Antibody Fv mutants against an archaeal Hsp90 ATPase activator domain

The target was the Activator of Hsp90 ATPase homologue 1/2-like C-terminal domain-containing protein from Archaea.

Target sequence: MSKTFAIEQSYYFKSAPEKVFNALTEPKSLERWFLSKAKLVPKKGGSFSFDWIGGYHMTGNVKRFEPNKTVSFSWTDKLESGKVAKTLASFEVSGKGKGTLLRLHHTGFKDPEHFAECSSRWGYYLTNMKSVLDHRTDLRSKYDW

Starting Fv, each chain numbered sequentially: VH: DVQLQESGPSLVKPSQTLSLTCSVTGDLFPLFRRSWIRKFPGNRLEYMGYVKITGSAYYNPSLKSRISITRDTSKNQYYLDLNSVTTEDTATYYCANYYGVYWGQGTLVTVSA VL: DIVLTQSPATLSVTPGNSVSLSCRASQSIDNYLHWYQQKSHESPRLLIKFATILQSGIPSRFSGSGSGTDFTLSINSVETEDFGMYFCQQPYIANLTFGGGTKLEIK

Structure prediction before any mutation:
Amino acid sequence: MSKTFAIEQSYYFKSAPEKVFNALTEPKSLERWFLSKAKLVPKKGGSFSFDWIGGYHMTGNVKRFEPNKTVSFSWTDKLESGKVAKTLASFEVSGKGKGTLLRLHHTGFKDPEHFAECSSRWGYYLTNMKSVLDHRTDLRSKYDW
Amino acid sequence: DVQLQESGPSLVKPSQTLSLTCSVTGDLFPLFRRSWIRKFPGNRLEYMGYVKITGSAYYNPSLKSRISITRDTSKNQYYLDLNSVTTEDTATYYCANYYGVYWGQGTLVTVSA
Amino acid sequence: DIVLTQSPATLSVTPGNSVSLSCRASQSIDNYLHWYQQKSHESPRLLIKFATILQSGIPSRFSGSGSGTDFTLSINSVETEDFGMYFCQQPYIANLTFGGGTKLEIK
Repeated sequence: MSKTFAIEQSYYFKSAPEKVFNALTEPKSLERWFLSKAKLVPKKGGSFSFDWIGGYHMTGNVKRFEPNKTVSFSWTDKLESGKVAKTLASFEVSGKGKGTLLRLHHTGFKDPEHFAECSSRWGYYLTNMKSVLDHRTDLRSKYDW
Repeated sequence: DVQLQESGPSLVKPSQTLSLTCSVTGDLFPLFRRSWIRKFPGNRLEYMGYVKITGSAYYNPSLKSRISITRDTSKNQYYLDLNSVTTEDTATYYCANYYGVYWGQGTLVTVSA
Repeated sequence: DIVLTQSPATLSVTPGNSVSLSCRASQSIDNYLHWYQQKSHESPRLLIKFATILQSGIPSRFSGSGSGTDFTLSINSVETEDFGMYFCQQPYIANLTFGGGTKLEIK
């Protein structure tokens, strides 16, 4: 019996691995697809401060950092009960054909509804990342969902 | 741009059900829990509840199970039903996202015989 | 439920002067406090989120401070468009609550 849930998603990008990795780790690039405002020190133990369109805000630290390969973020959410949920959002970047395979592994969910909501948000945002990097289109500003 | 708009009756009789619709355009639906808030005469605000992306809802306990907040994702709408209203339910009703960045214009609902 | 007590109930100020509005929580809510402005015939407008973070598009004369139980909204050099109601709100625990409000009016 598993005590936790994990999100696993994969996305193919036409862009090269270095460009995909930079979109996860450079504040200006994060603001193009994911955030409204980003601060990030791109190294193991580096701090971050993320603000989303819609008003959500998160701070945390980079837990793993391997240039052009891996980055992991501490992920902290306040649940409705008042409990703090601490999870780990990990991205792996690798070459695939002429492009890039991005894998998300987001682990440590103890609450099924928290897992479901977060999984849906990743699907939206990582699809937007693909749209921005491969098609120069930001879905956050252009399409009804 | 995200836009929210409340619609429904402006006058409801006591003991009836108050039913309101929030229509959302331009929104990033999976990102936002959808809330109902009301303002009473005298400038007092009450958070009524919200519906989540999963379809489940949270309700303010003071509304004692007479509240229902639901959604229809195909129409990008969500709904407030408040049963057994009294004159104490007279208020301006707002729809908003959970984090309070986007608000509708508000709709005044008067409960009167 | 978490009770948020705002003071003063009414604050009269001459434009150009600075003011501070207080919100006190009945228990610790860490930094989980939002500040809203509501002018007559308008919807609430988020000013400050998580006690200290200025919402995008809000003038820098607004600032928030505090944590735990005691929170302050400060307006440096009040302008005529700042008059209206100010509410604090806690998203700390699921029965979300608002303070009673402070009316900011021209002296």

All structures and binding effects here were computed rather than measured, so they may be mistaken.

1. Heavy p.Asn97Val replaced a residue that hydrogen-bonded to the backbone of target Gly54. The result was a large predicted loss, and the starting Fv remained the template. The mutant could not be placed reliably, perhaps because valine's side chain cannot form that bond.

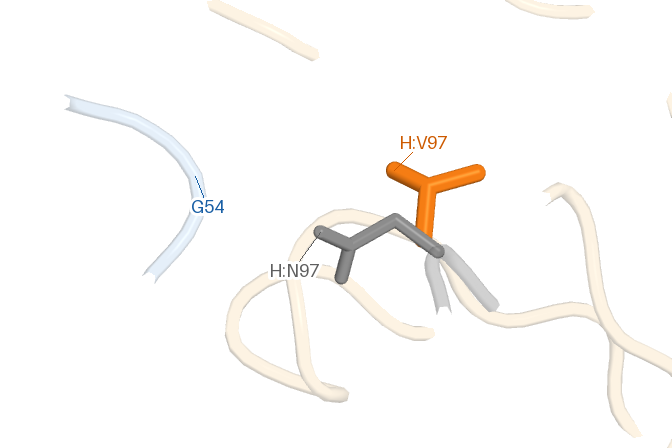
Heavy p.Asn97Val overlaid on the template pose near target Gly54, with the old side chain gray, the new one orange and target residues blue. Each close-up shows one of several predicted models, with close polar atoms joined by dashes; the discussion ignores those that don't recur across predictions.

2. Light p.Tyr32His and p.Tyr92Gly changed two rings lying against target Lys78. This mutant was far less likely to bind, by the model. No dependable pose emerged, and neither mutation could be blamed individually.

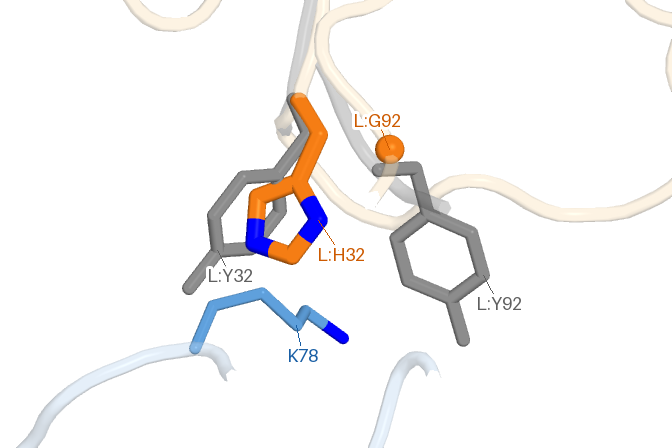
Light p.Tyr32His and p.Tyr92Gly overlaid on the template pose near target Lys78.

3. Light p.Tyr92Asn altered just one of the rings on target Lys78. It was expected to reduce affinity. Asparagine still touched that lysine, and light Asp30 gained a salt bridge to it, but packing against target Glu80, Ser81 and Arg121 thinned. The larger ring probably steadied the interface.

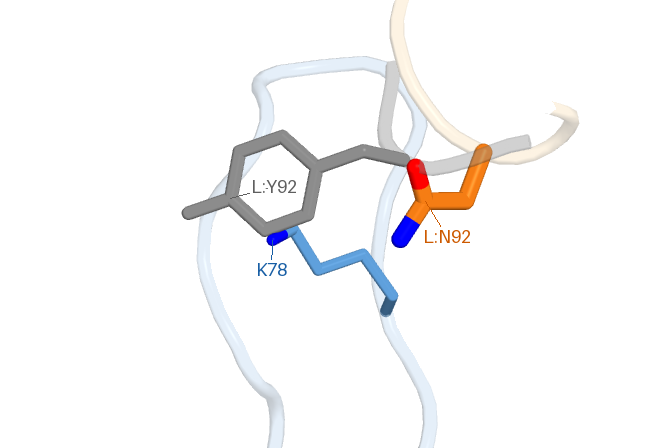
Light p.Tyr92Asn beside target Lys78, in the mutant's pose.

4. Heavy p.Ser56Gly removed a hydrogen bond to target Glu113, while heavy p.Tyr102Arg replaced a ring that grazed target Ile53 and Gly54. The pair was predicted to diminish binding. Arginine formed a salt bridge with target Asp144, apparently too little to offset glycine's lack of contact and reduced packing at target Glu80 and Gly54.

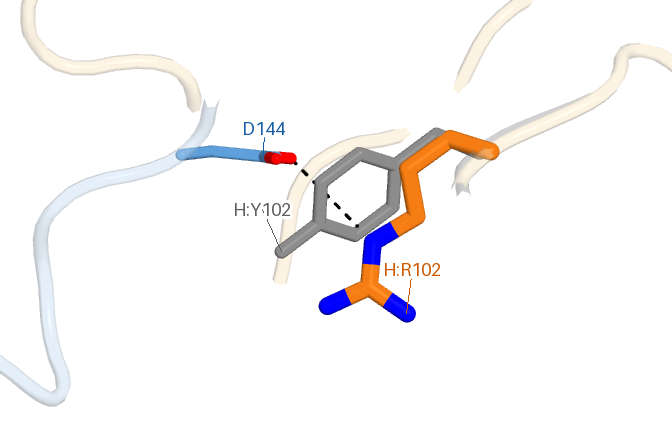
Heavy p.Tyr102Arg beside target Asp144, in the mutant's pose.

5. Light p.Ile93Thr changed a residue resting on target Ser81 and Gly82, and light p.Leu96Asn one without lasting target contact. A predicted gain made this the template. Threonine kept the Ser81 contact, and asparagine stayed off the target. The pose shifted, bringing heavy Asp27, Phe29 and Pro30 against target Ser141, Arg140 and Tyr124, respectively, while heavy Arg33 lost its salt bridge to target Glu117. This reseating may have explained the gain.

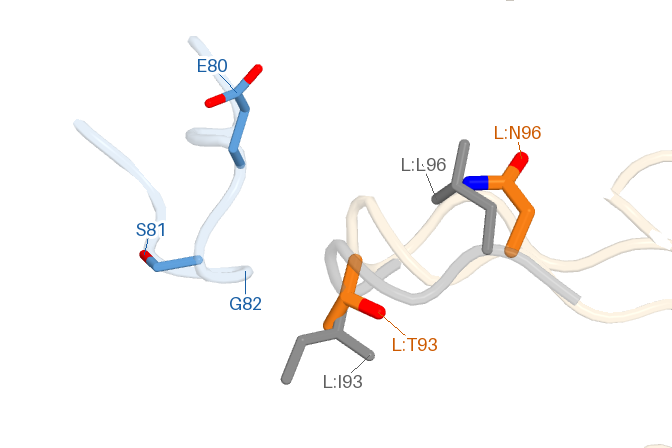
Light p.Ile93Thr and p.Leu96Asn with target Glu80, Ser81 and Gly82.

6. Heavy p.Ile53Arg replaced a contact with target Trp145, and light p.Pro91Leu changed a residue with no stable target partner. Together they were expected to enhance affinity, and both were carried forward. Arginine's long chain kept the Trp145 packing and added a hydrogen bond to target Ser120. That was a plausible cause, though leucine, still without steady contact, could have helped by reshaping its loop.

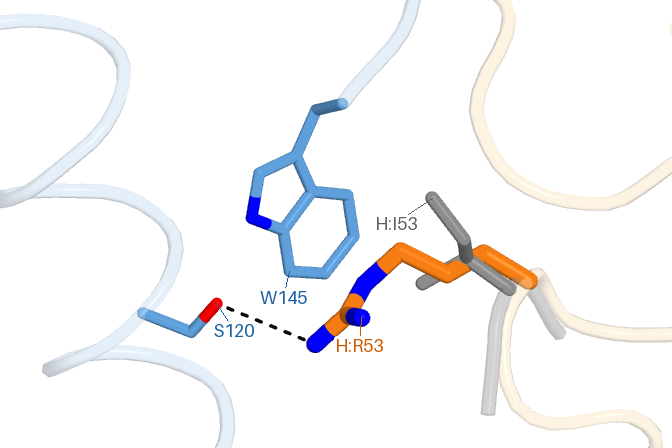
Heavy p.Ile53Arg with target Ser120 and Trp145.

7. Heavy p.Tyr99Ser shrank a side chain covering target Gly55 and Tyr56. The model made binding much less likely. Serine reached only Gly55, and light Phe50 also lost touch with target Tyr56, suggesting that the ring supported a shared aromatic patch.

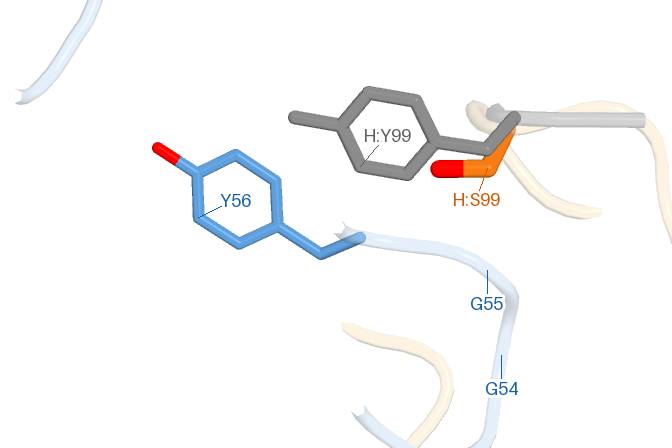
Heavy p.Tyr99Ser with target Gly54, Gly55 and Tyr56.

8. Light p.Ile53Leu altered a contact with target His57, and light p.Tyr92Phe a residue that lay along target Lys78 and hydrogen-bonded to it through the backbone. Predicted binding was about unchanged, so the template stayed. Both replacements kept their packing, although the hydrogen bond disappeared. The tyrosine hydroxyl seemed dispensable.

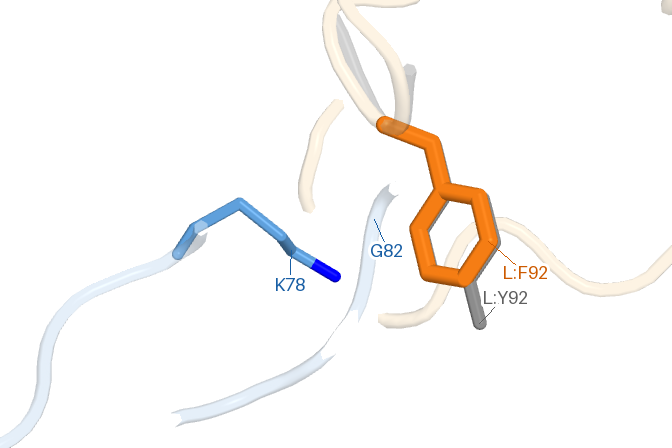
Light p.Tyr92Phe with target Lys78 and Gly82.

9. Heavy p.Leu28Gly changed a residue sharing backbone hydrogen bonds with target Ser141 and Asp144, while light p.Phe50Leu removed a ring from target Tyr56 and His57. Expected affinity hardly moved, and neither mutation was kept. Glycine only brushed the target, and leucine retained just His57. New contacts from heavy Phe29 and Pro30 to target Tyr143, Asp144 and Trp145 may have compensated.

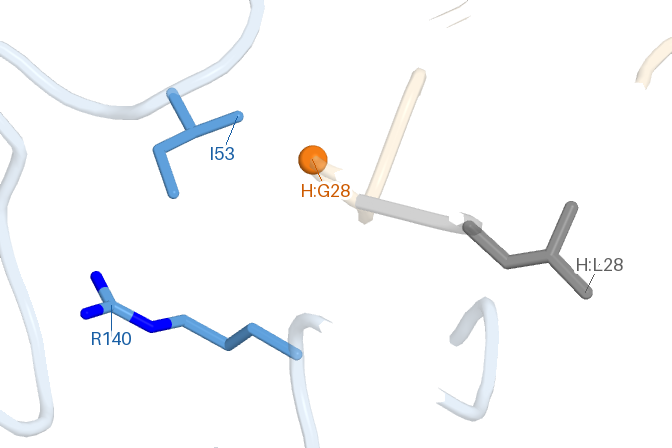
Heavy p.Leu28Gly with target Ile53 and Arg140, in the mutant's pose.

10. Heavy p.Asn97Tyr replaced the hydrogen-bond partner of target Gly54, and light p.Tyr92Glu the ring along target Lys78. The combination was predicted to diminish binding sharply. It gave no trustworthy pose, leaving it unknown whether glutamate could pair with the lysine.

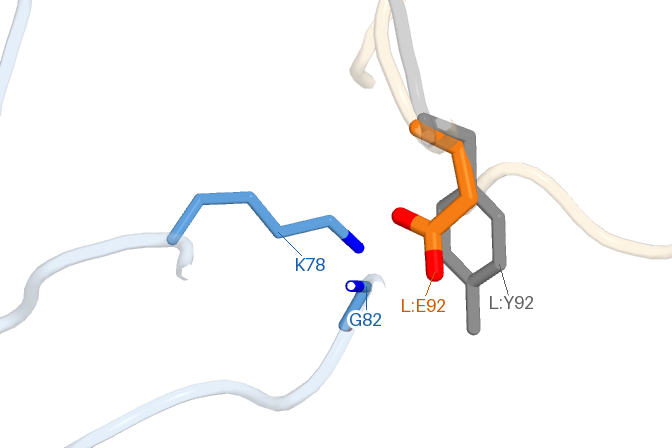
Light p.Tyr92Glu overlaid on the template pose near target Lys78 and Gly82.

11. Heavy p.Arg33Trp replaced a side chain that by now only skimmed target Lys78 and Glu80. The mutant was more likely to bind, by the model, and became the template. Tryptophan lay against target Glu80 and Glu117 and hydrogen-bonded to the latter, while heavy Phe32 gained contact with target Tyr56. A broad ring with a hydrogen-bond donor apparently filled this acidic site better than a loosely engaged charge.

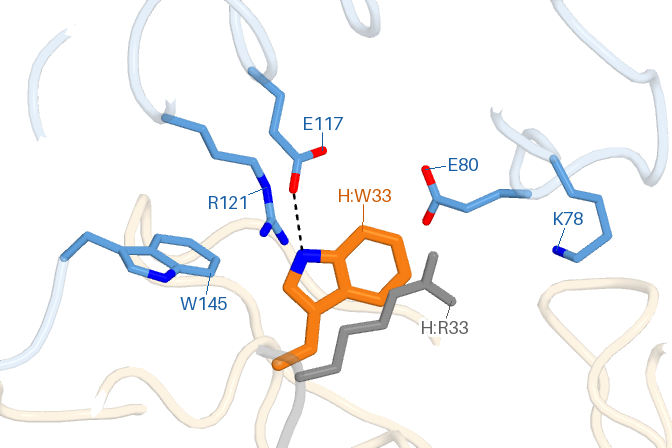
Heavy p.Arg33Trp with target Lys78, Glu80, Glu117, Arg121 and Trp145.

12. Heavy p.Tyr99Pro and p.Val101Tyr changed the residues over target Gly55 and Tyr56, and over target Gly54, respectively. A large predicted loss followed, with no reliable placement. Losing the ring at heavy 99 fitted mutant 7, but proline's rigidity or crowding at heavy 101 could also have contributed.

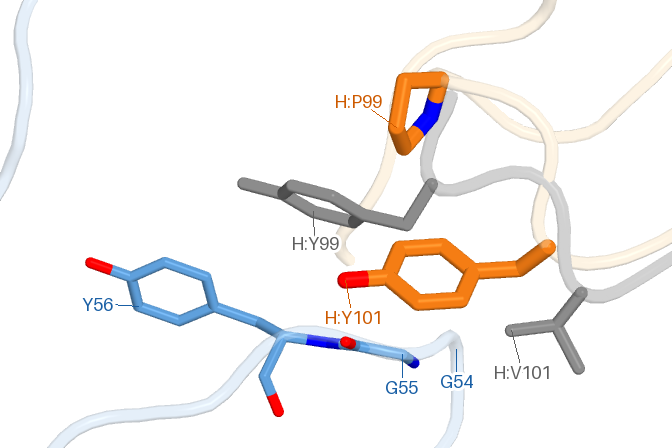
Heavy p.Tyr99Pro and p.Val101Tyr overlaid on the template pose near target Gly54, Gly55 and Tyr56.

13. Light p.Tyr32Asp exchanged a ring touching target Lys78 for an acid. The prediction was essentially neutral, and the template stood. Aspartate formed a salt bridge with the lysine, seemingly an even trade for the packing.

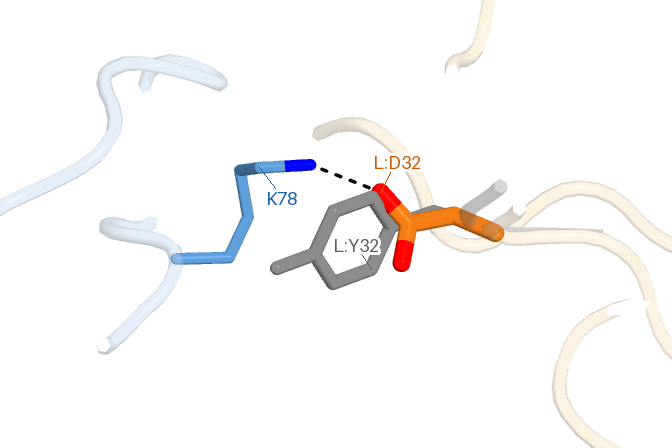
Light p.Tyr32Asp with target Lys78.

14. Heavy p.Pro30Trp changed a contact with target Tyr124 and Arg140, and heavy p.Tyr50Asn a residue that both lay against and hydrogen-bonded to target Glu80. These were expected to reduce affinity greatly. In a shifted pose, tryptophan met target Asp144, asparagine had no lasting partner, and heavy Leu28 lost its backbone hydrogen bonds. Either mutation might have unseated the Fv.

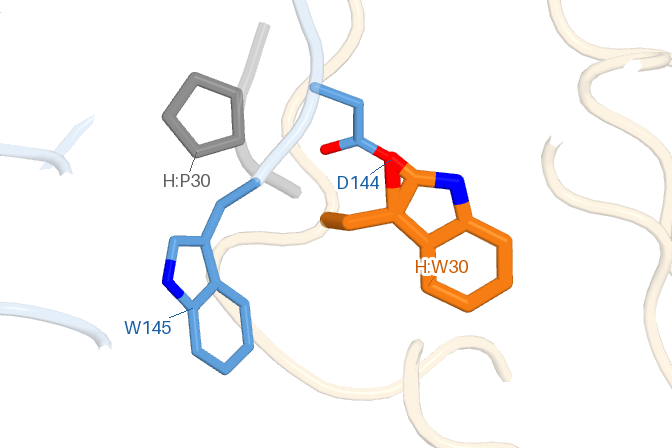
Heavy p.Pro30Trp with target Asp144 and Trp145, in the mutant's pose.

15. Heavy p.Tyr50Arg replaced the same partner of target Glu80, while light p.Ile53Glu altered the contact with target His57. The outcome was a predicted loss. Arginine made a salt bridge to Glu80 and glutamate still touched His57, but heavy Trp33 lost target Glu117 and light Ala94 lost its backbone bond to target Glu80. The new charge pair may have come at its neighbors' expense.

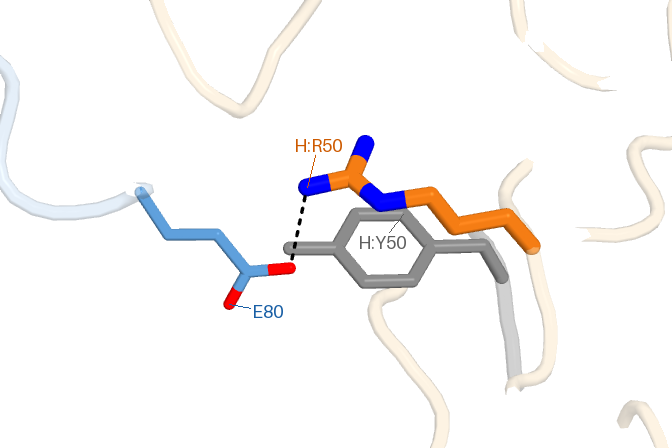
Heavy p.Tyr50Arg with target Glu80.

16. Heavy p.Asn97Tyr, this time alone, replaced the residue bonded to the backbone of target Gly54. By the model, binding became far less likely. Tyrosine found no steady contact, and the heavy chain lost interactions with target Trp52, Ser141 and Asp144. Taken with mutant 1, this pointed to a need for a compact hydrogen-bonding side chain.

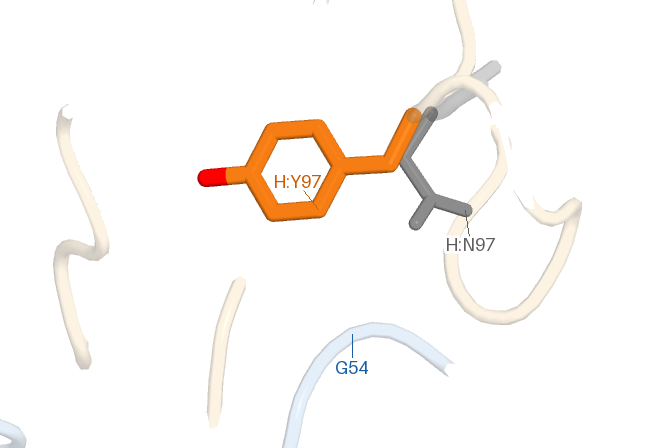
Heavy p.Asn97Tyr with target Gly54.

17. Heavy p.Asp27Ile changed a residue in faint contact with target Ser141, and light p.Tyr92Lys one that packed and hydrogen-bonded at target Lys78 and Gly82. The predicted loss was large, and no credible pose was found. Repulsion between the lysines was one possible cause, but the mutations were not tested separately.

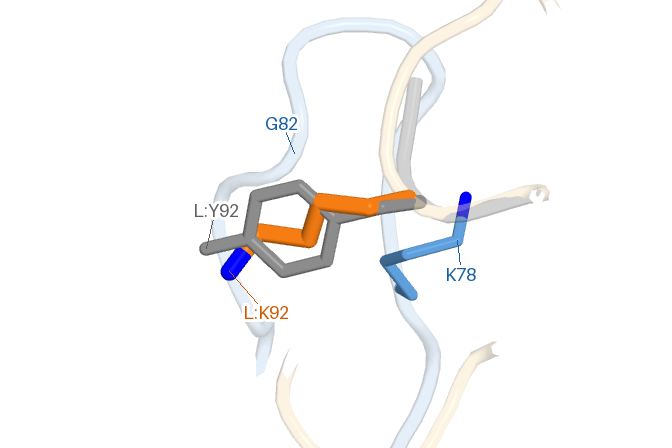
Light p.Tyr92Lys overlaid on the template pose near target Lys78 and Gly82.

Mutant 11 was the best overall, with a confidently modelled interface and a large predicted gain over the start. It carried heavy p.Arg33Trp and p.Ile53Arg, plus light p.Pro91Leu, p.Ile93Thr and p.Leu96Asn.

Final Fv: VH: DVQLQESGPSLVKPSQTLSLTCSVTGDLFPLFWRSWIRKFPGNRLEYMGYVKRTGSAYYNPSLKSRISITRDTSKNQYYLDLNSVTTEDTATYYCANYYGVYWGQGTLVTVSA VL: DIVLTQSPATLSVTPGNSVSLSCRASQSIDNYLHWYQQKSHESPRLLIKFATILQSGIPSRFSGSGSGTDFTLSINSVETEDFGMYFCQQLYTANNTFGGGTKLEIK

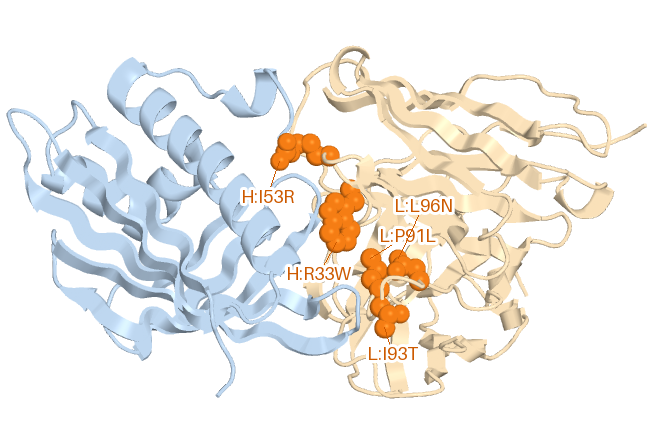
The final complex, with the target pale blue, the Fv pale orange and side chains differing from the start as orange spheres.

The predictions favored heavy Asn97 bonded to the backbone of target Gly54, heavy Tyr99 over target Gly55 and Tyr56, and heavy Trp33 against target Glu80 and Glu117. They also favored an aromatic residue at light 92 along target Lys78, whereas light 32 accepted either tyrosine or aspartate. Paired mutations gave weaker support for heavy Tyr50 at target Glu80, heavy Arg53 at target Ser120 and Trp145, and heavy Pro30 at target Tyr124 and Arg140.

By the model, the changes to avoid were hydrophobic or bulky replacements for heavy Asn97 and loss of the rings at heavy 99 or light 92. New salt bridges were no guarantee of a predicted gain, particularly when nearby packing was lost.